Engineer: A leucine on a target loop sits among several antibody side chains. What are we looking at?

Analyst: A site of helices and loops on a putative quinol monooxygenase from Maridesulfovibrio sp., paired with an antibody Fv. All structures and binding effects here are computed, not observed.

Engineer: The target is: MTARIKAKSGCVDELRARLEKSVGGCAGQEGLLIYYLHQDKDDPALFMVYGHFSSEASYRMHMDSELLRKTYDDIVGLVESLPEVKFWTMLEKTGV

The starting Fv is: VH: EVQLQQSGAELVKPGASVKLSCTASGFTNTNLFIHWVKQRPEQGLEWIGRINTGSGNTKYDPKFQGKATITADTSSNSAYLQLSSLTSEDTAVYYCSRFRLGIGLDYWGQGTLVTVSA VL: DIQMTQSPSSLSASLGGKVTITCKASQDIISALAWYQHKPGKGPRLLIHYASSLQPGIPSRFSGSGSGRDYSFSISNLEPEDIATYYCLQIGQDLTFGGGTKLEIK

This is the structural model for those sequences.
């Protein structure tokens, strides 16, 4: 899963802080294998979350969690457009 | 009280334009994703498009490109749907709705009937 | 663009009975689907989000299930107030409604 989130003008620092807190708060969540926050190197208003889940069920539990509910409610005033969520099939992985 | 209040029914001629309003009240955030949805008589619901009232960002279903224009006015907490070059195909009830991130369209206006008649 | 095929288009059932409505997506939507109730003269009402999660205040006799492309919505112990048209909605950058199901109770 990838989610791309663009900050509204003047909201970059606050959006970053909210997203960092949200990602940090997901530590130890069952079925959440990877959950990394990125900022675009050229556009500081553009963020990307890379998420890897053990199953569709664990993704659904994440989406219904109180933490994520609070995150969405906290960031809606800070984003320019709807977060873009895309799903992927992982074919291969290497490294650690 | 959270609500979306829509403007009253419209009777308009073919070829004209109409502008519908949707006013939000009771929401804690003034940066809203407002969506517009069409329902023709004896037919289902169709998504037209949306606006982020705080940024002005819009997105439309391709079928409504050139037909619909969505705007917002943050000073009145209102979103607008303008329909141009009206035909009988535009006779419908038009709803506005708030999109809640991670949930969907959770609050709806009461609908506005637009009738296009010669 | 994602297409949603909703079945059946109309349905007649008895009080206290159970009905099931289906939606099939043209591609995998990973539970990004909601179910709505629409009664004449009112705006639609959100019943279920994320395929199976009941909205607050919605009776447990309403349920949703499914994954991938295939989703189902059921009403058990049908009551007269359940007479309505029901819709699925695919949630994304674009939104796509199913064709709707008119429910009548004998």
């Amino acid at each position: 899963m990838t989610a791309r989130i663009k900050a509204k003008s003047g909201c970059v620092d606050e959006l970053r802080a909210r997203l960092e807190k949200s990602v940090g708060g997901c530590a130890g969540q069952e079925g959440l294998l990877i959950y990394y926050l990125h900022q675009d190197k050229d556009d500081p208003a553009l963020f990307m979350v890379y998420g890897h889940f053990s199953s569709e069920a664990s993704y659904r539990m994440h989406m219904d969690s109180e933490l994520l509910r609070k995150t969405y409610d906290d960031i809606v005033g800070l984003v320019e457009s709807l977060p873009e969520v895309k799903f992927w099939t992982m074919l291969e992985k290497t490294g650690v | 009280e959270v609500q979306l209040q829509q403007s009253g029914a419209e009777l308009v001629k073919p070829g004209a334009s109409v502008k519908l309003s949707c006013t939000a009240s009771g929401f804690t955030n003034t940066n809203l994703f407002i969506h517009w949805v069409k329902q023709r008589p004896e037919q289902g619901l169709e998504w037209i498009g949306r606006i982020n009232t705080g940024s002005g960002n819009t997105k439309y279903d391709p079928k409504f490109q050139g037909k619909a224009t969505i705007t917002a006015d943050t000073s009145s907490n209102s979103a607008y749907l303008q329909l141009s070059s009206l035909t009988s195909e535009d006779t419908a009830v038009y709803y506005c709705s708030r999109f809640r991130l991670g949930i969907g369209l959770d609050y709806w206006g009461q609908g506005t009937l637009v009738t296009v008649s010669a | 663009d994602i297409q949603m095929t909703q079945s059946p288009s109309s349905l007649s059932a008895s009080l206290g009975g159970k009905v099931t409505i289906t939606c099939k997506a043209s591609q995998d939507i990973i539970s990004a689907l909601a179910w709505y109730q629409h009664k004449p003269g009112k705006g639609p009402r959100l019943l279920i989000h994320y395929a199976s999660s009941l909205q607050p205040g919605i009776p447990s006799r309403f349920s949703g299930s499914g994954s991938g492309r295939d989703y189902s919505f059921s009403i058990s112990n049908l009551e007269p107030e359940d007479i309505a048209t029901y819709y699925c909605l695919q949630i994304g950058q674009d939104l796509t409604f199913g064709g709707g199901t008119k429910l009548e109770i004998k």

Analyst: Numbering is sequential along each chain. H: and L: mark the antibody's heavy and light chains; unprefixed residues, like that leucine, L82, are the target's.

Engineer: Suppose we introduce H:N31L + H:G54D + L:Y50S. What happens to binding?

Analyst: It is predicted to weaken sharply. Leucine cannot make H:N31's hydrogen bonds to K8 and the V76 backbone, and serine lacks the ring lying against Y59, R60 and M63. H:G54 only grazes K8. No reliable pose emerges, so these are possible causes only.

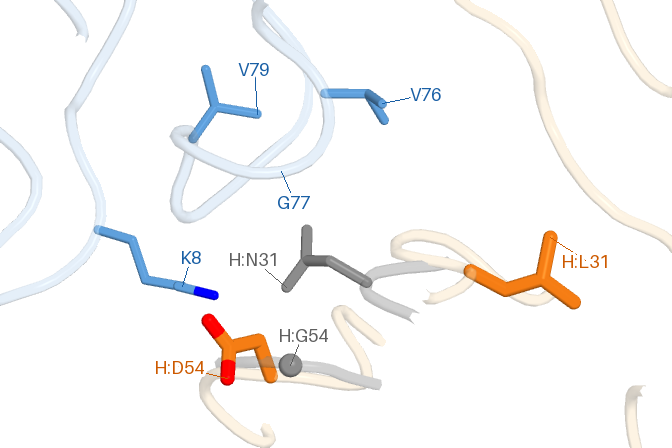
H:N31L + H:G54D laid onto the earlier pose near K8, V76 and G77, with old side chains gray, new ones orange and target residues blue. The close-ups each come from a single predicted structure, whose polar contacts are dashed; the text goes by what most predictions agree on, which may be fewer bonds.

Engineer: What if we go with H:G54H + H:L101I?

Analyst: Predicted binding gets much weaker, again without a trustworthy pose. H:L101, in CDR-H3, rests against Y72, V76 and P83. Isoleucine's earlier branching may fit poorly there, or position 54 may need glycine's flexibility.

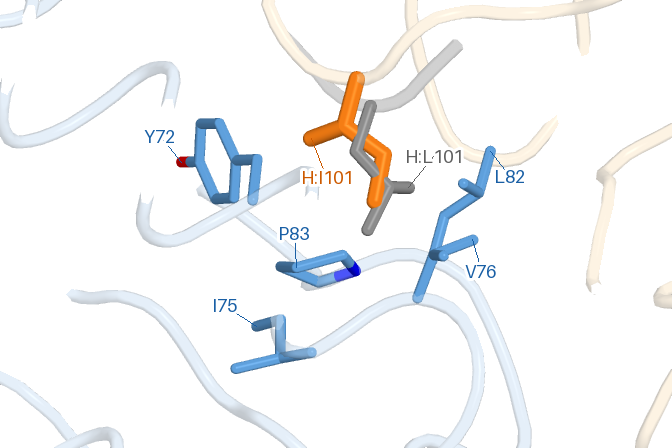
H:L101I beside Y72, V76 and P83.

Engineer: What's the binding outcome of H:L101M + L:Y50W?

Analyst: A predicted improvement, making this the baseline. Flexible methionine keeps leucine's contacts and adds I75 and L82. In CDR-L2, tryptophan gives up a hydrogen bond to Y59 but extends the packing to D64, while L:S31 loses its bond to R60. Broader coverage plausibly helps, though either mutation could be responsible.

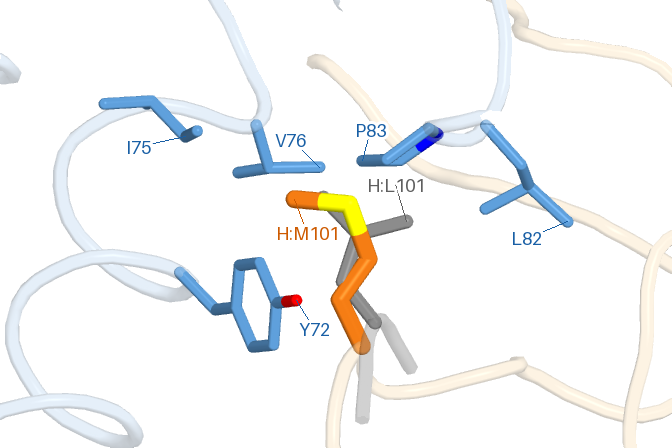
H:L101M among Y72, I75, V76, L82 and P83.

Engineer: Does H:G102Q + L:H49F strengthen binding?

Analyst: No, predicted binding drops steeply. Glutamine gains packing against Y72, but phenylalanine cannot replace framework residue L:H49's hydrogen bond to D64, and H:M101 loses I75. Leaving that carboxylate short of a partner may be costly.

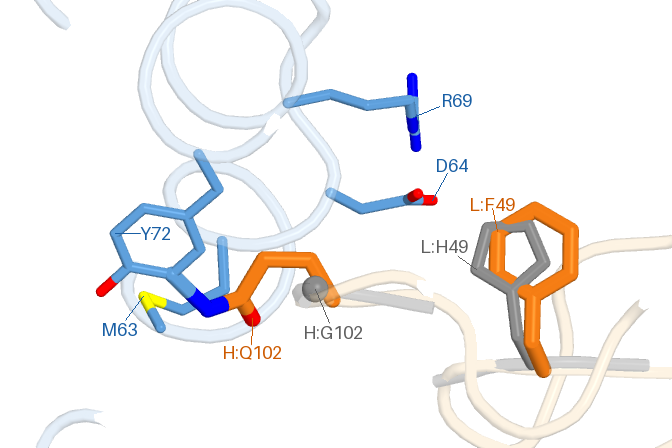
H:G102Q + L:H49F near D64 and Y72.

Engineer: How does H:F33L + H:F99H + H:I103K compare with the baseline?

Analyst: It falls far short in predicted affinity. In CDR-H1, leucine keeps V76 and L82 but loses V79 and S81. Histidine still meets L82, while lysine puts a positive charge beside R69. Reduced packing and repulsion could both contribute.

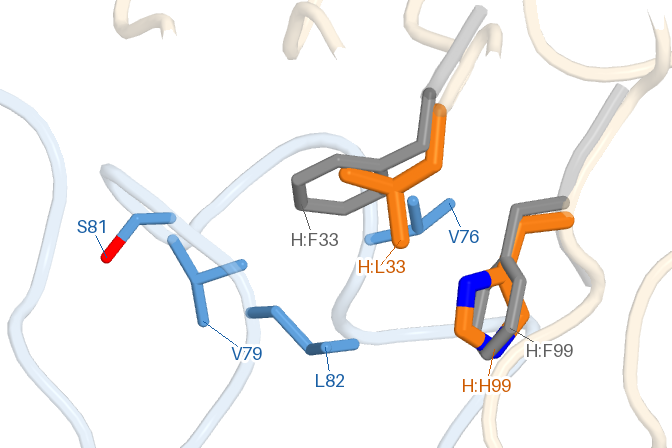
H:F33L + H:F99H near V76, V79, S81 and L82.

Engineer: Does H:N52L cost us anything?

Analyst: No, it gains predicted binding and becomes the baseline. This CDR-H2 asparagine hydrogen-bonds to the backbone of V79 and E80; leucine instead packs against V79 and S81. Although neighbors shed some contacts, nonpolar cover seems to suit this loop, perhaps because burying an amide means stripping away its water.

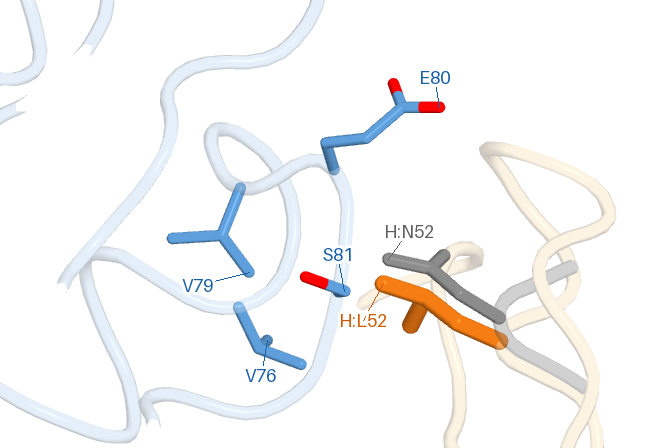
H:N52L beside V79, E80 and S81.

Engineer: Suppose we make H:F33E + H:G102A. What then?

Analyst: Binding would likely weaken greatly. Glutamate hydrogen-bonds to Y72 and retains L82, but loses V76, as do H:N29 and H:M101. Alanine only brushes M63, D64 and R69. A charge probably suits this hydrophobic patch poorly.

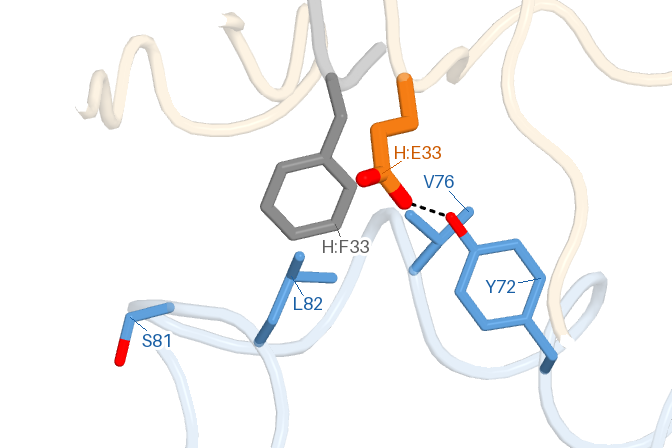
H:F33E near Y72, V76 and L82.

Engineer: What happens with H:R100S + H:M101L?

Analyst: Modelled binding gets weaker. Serine makes no lasting contact, removing arginine's salt bridge to D73, and leucine keeps Y72 and V76 but loses L82 and P83. Those losses apparently outweigh any relief from repulsion by R69.

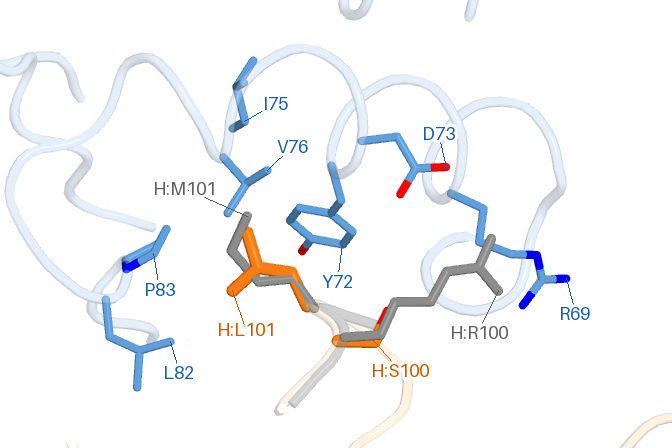
H:R100S + H:M101L near D73, L82 and P83.

Engineer: What's the outcome of L:I30L + L:W50Y + L:Q93F?

Analyst: A large predicted reduction, with no dependable pose to explain it. In the baseline, L:I30 packs against E56, Y59 and F87, L:W50 spans Y59 to D64, and L:Q93 hydrogen-bonds to the backbone of L82 and P83, which phenylalanine's side chain cannot do.

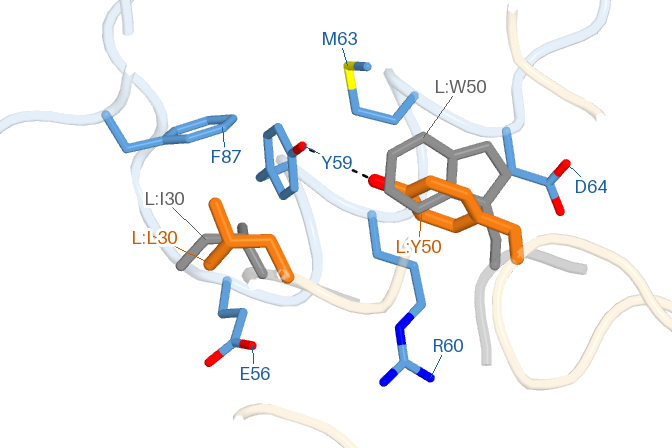
L:I30L + L:W50Y near E56, Y59, D64 and F87.

Engineer: Does L:G92I strengthen binding?

Analyst: No, binding is expected to weaken. Glycine in CDR-L3 hardly reaches L82. Isoleucine gains packing on F87, but neighboring L:Q93 loses both hydrogen bonds to the target backbone. The added bulk probably shifts the loop.

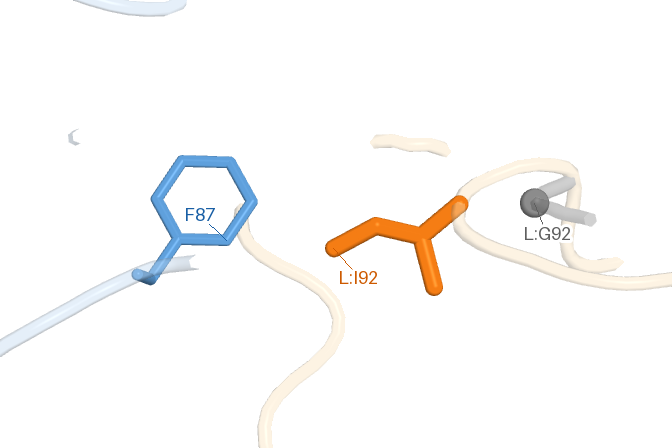
L:G92I beside F87.

Engineer: How does H:F33T + H:F99E compare?

Analyst: It trails the baseline in the predictions. Threonine only skims V76 and L82, where phenylalanine packs, and glutamate remains as marginal to L82 as the ring it replaces. Thinner hydrophobic cover is a plausible cause.

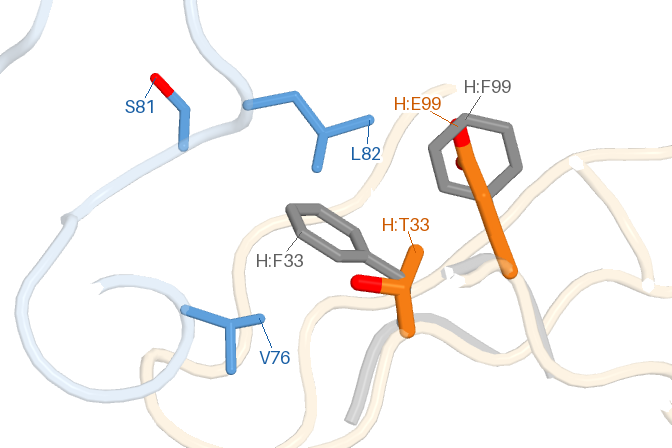
H:F33T + H:F99E near V76 and L82.

Engineer: Does L:W50Y + L:S53K cost us anything?

Analyst: Yes, much of the predicted binding is lost. Tyrosine packs only against M63, with a backbone hydrogen bond to R60. Lysine trades serine's hydrogen bonds to R60 and D64 for a salt bridge to D64, while L:S31 and L:G68 lose backbone bonds to E56. One ion pair apparently cannot compensate.

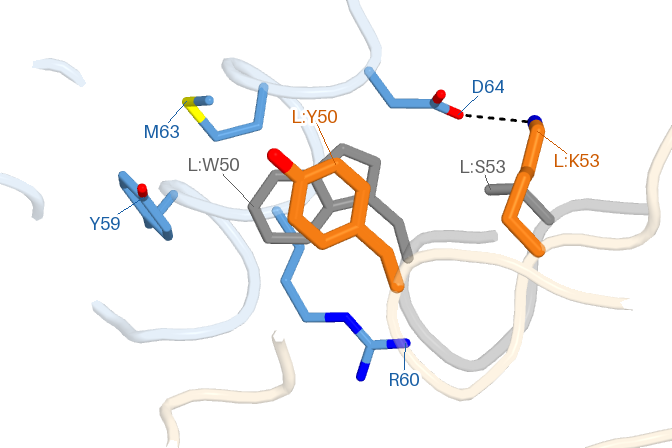
L:W50Y + L:S53K near R60, M63 and D64.

Engineer: Suppose H:F33Y + H:R100Y goes in. How does it bind?

Analyst: Probably far more weakly. H:Y33 keeps its packing and adds hydrogen bonds to the backbone of S81 and L82. H:Y100 lies against R69 and D73, replacing the salt bridge with a hydrogen bond. Losing the charge may matter, but the contacts don't explain so large a drop.

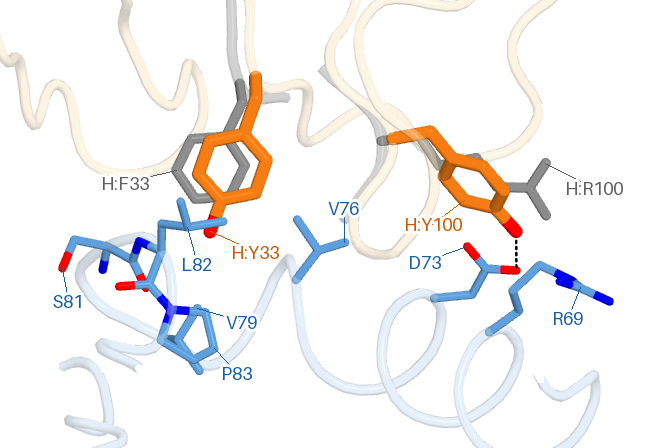
H:F33Y + H:R100Y near R69, D73, S81 and L82.

Engineer: What if we go with H:I103M + L:Q93Y?

Analyst: Predicted binding declines. Methionine packs against R69, which isoleucine only grazes, but tyrosine loses glutamine's hydrogen bonds to L82 and P83 and scarcely meets either. That exposed backbone seems to want a well-placed polar partner.

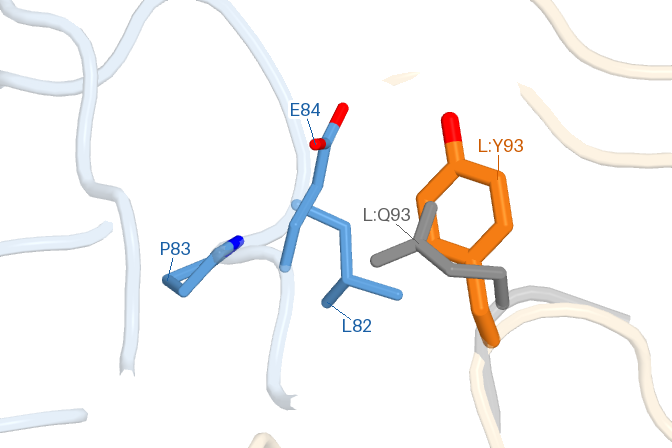
L:Q93Y beside L82 and P83.

Engineer: What's the outcome of H:F33W?

Analyst: A predicted reduction. Tryptophan keeps L82 but swaps V76 for S81, while H:L52 loses S81 and H:S55 stops packing against E80. The larger ring may crowd CDR-H2.

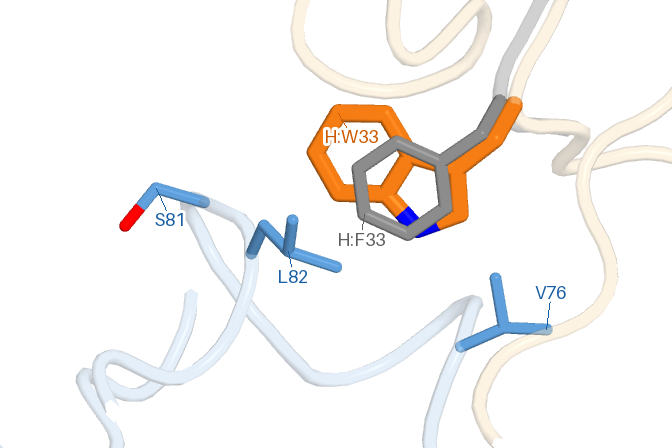
H:F33W near V76, S81 and L82.

Engineer: Does H:N31S + H:S55T + L:S52Q strengthen binding?

Analyst: Yes, predicted binding strengthens, and all three carry forward. H:S31 largely withdraws from G77. Threonine keeps the hydrogen bond to E80's backbone and adds packing against K8, while glutamine packs against R60, which serine only brushes. Those additions may explain the gain, but none is isolated.

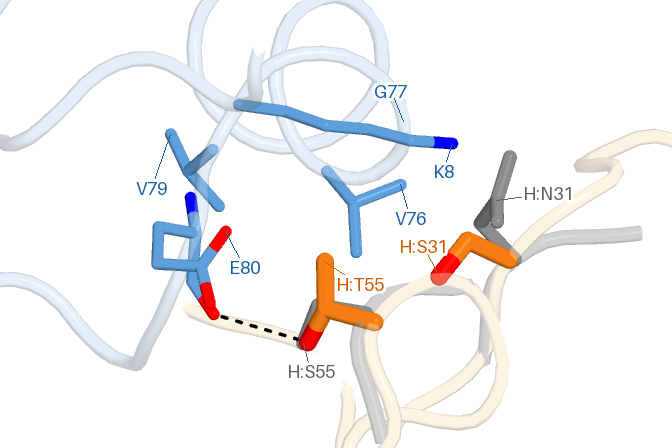
H:N31S + H:S55T near K8, G77 and E80.

Engineer: Which design is best overall?

Analyst: That one, predicted to bind far better than the start, with a confidently modelled interface. It carries H:N31S + H:N52L + H:S55T + H:L101M + L:Y50W + L:S52Q.

Its sequence is: VH: EVQLQQSGAELVKPGASVKLSCTASGFTNTSLFIHWVKQRPEQGLEWIGRILTGTGNTKYDPKFQGKATITADTSSNSAYLQLSSLTSEDTAVYYCSRFRMGIGLDYWGQGTLVTVSA VL: DIQMTQSPSSLSASLGGKVTITCKASQDIISALAWYQHKPGKGPRLLIHWAQSLQPGIPSRFSGSGSGRDYSFSISNLEPEDIATYYCLQIGQDLTFGGGTKLEIK

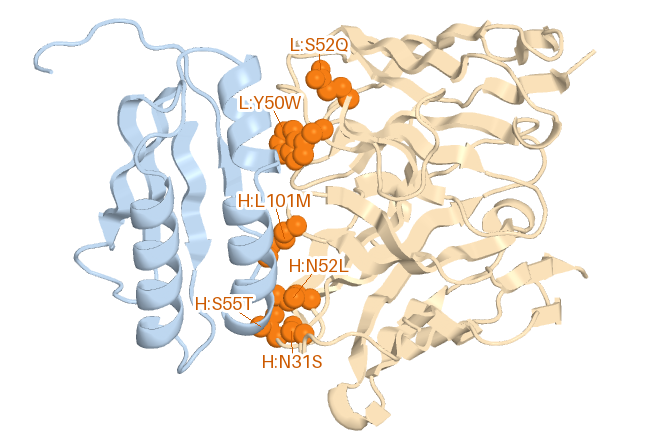
The whole final complex, with the target pale blue, the binder pale orange and changed side chains as orange spheres.

Engineer: So what does this target want?

Analyst: The predictions favor fitted nonpolar side chains over Y72, V76, V79, L82 and P83: phenylalanine at H:33, leucine at H:52 and methionine at H:101. Along Y59 to D64, they favor tryptophan's broad ring at L:50.

Around that packing, they favor polar partners: H:R100 for D73, L:H49 and L:S53 for D64, L:S31 for E56, H:T55 for E80's backbone, and L:Q93 for the backbone of L82 and P83.

They disfavor enlarging H:F33 or putting isoleucine at L:92. Less certainly, because the mutations come grouped, they argue against shrinking or charging H:F33, replacing H:G54 or H:G102, adding positive charge near R69, and putting rings at L:93.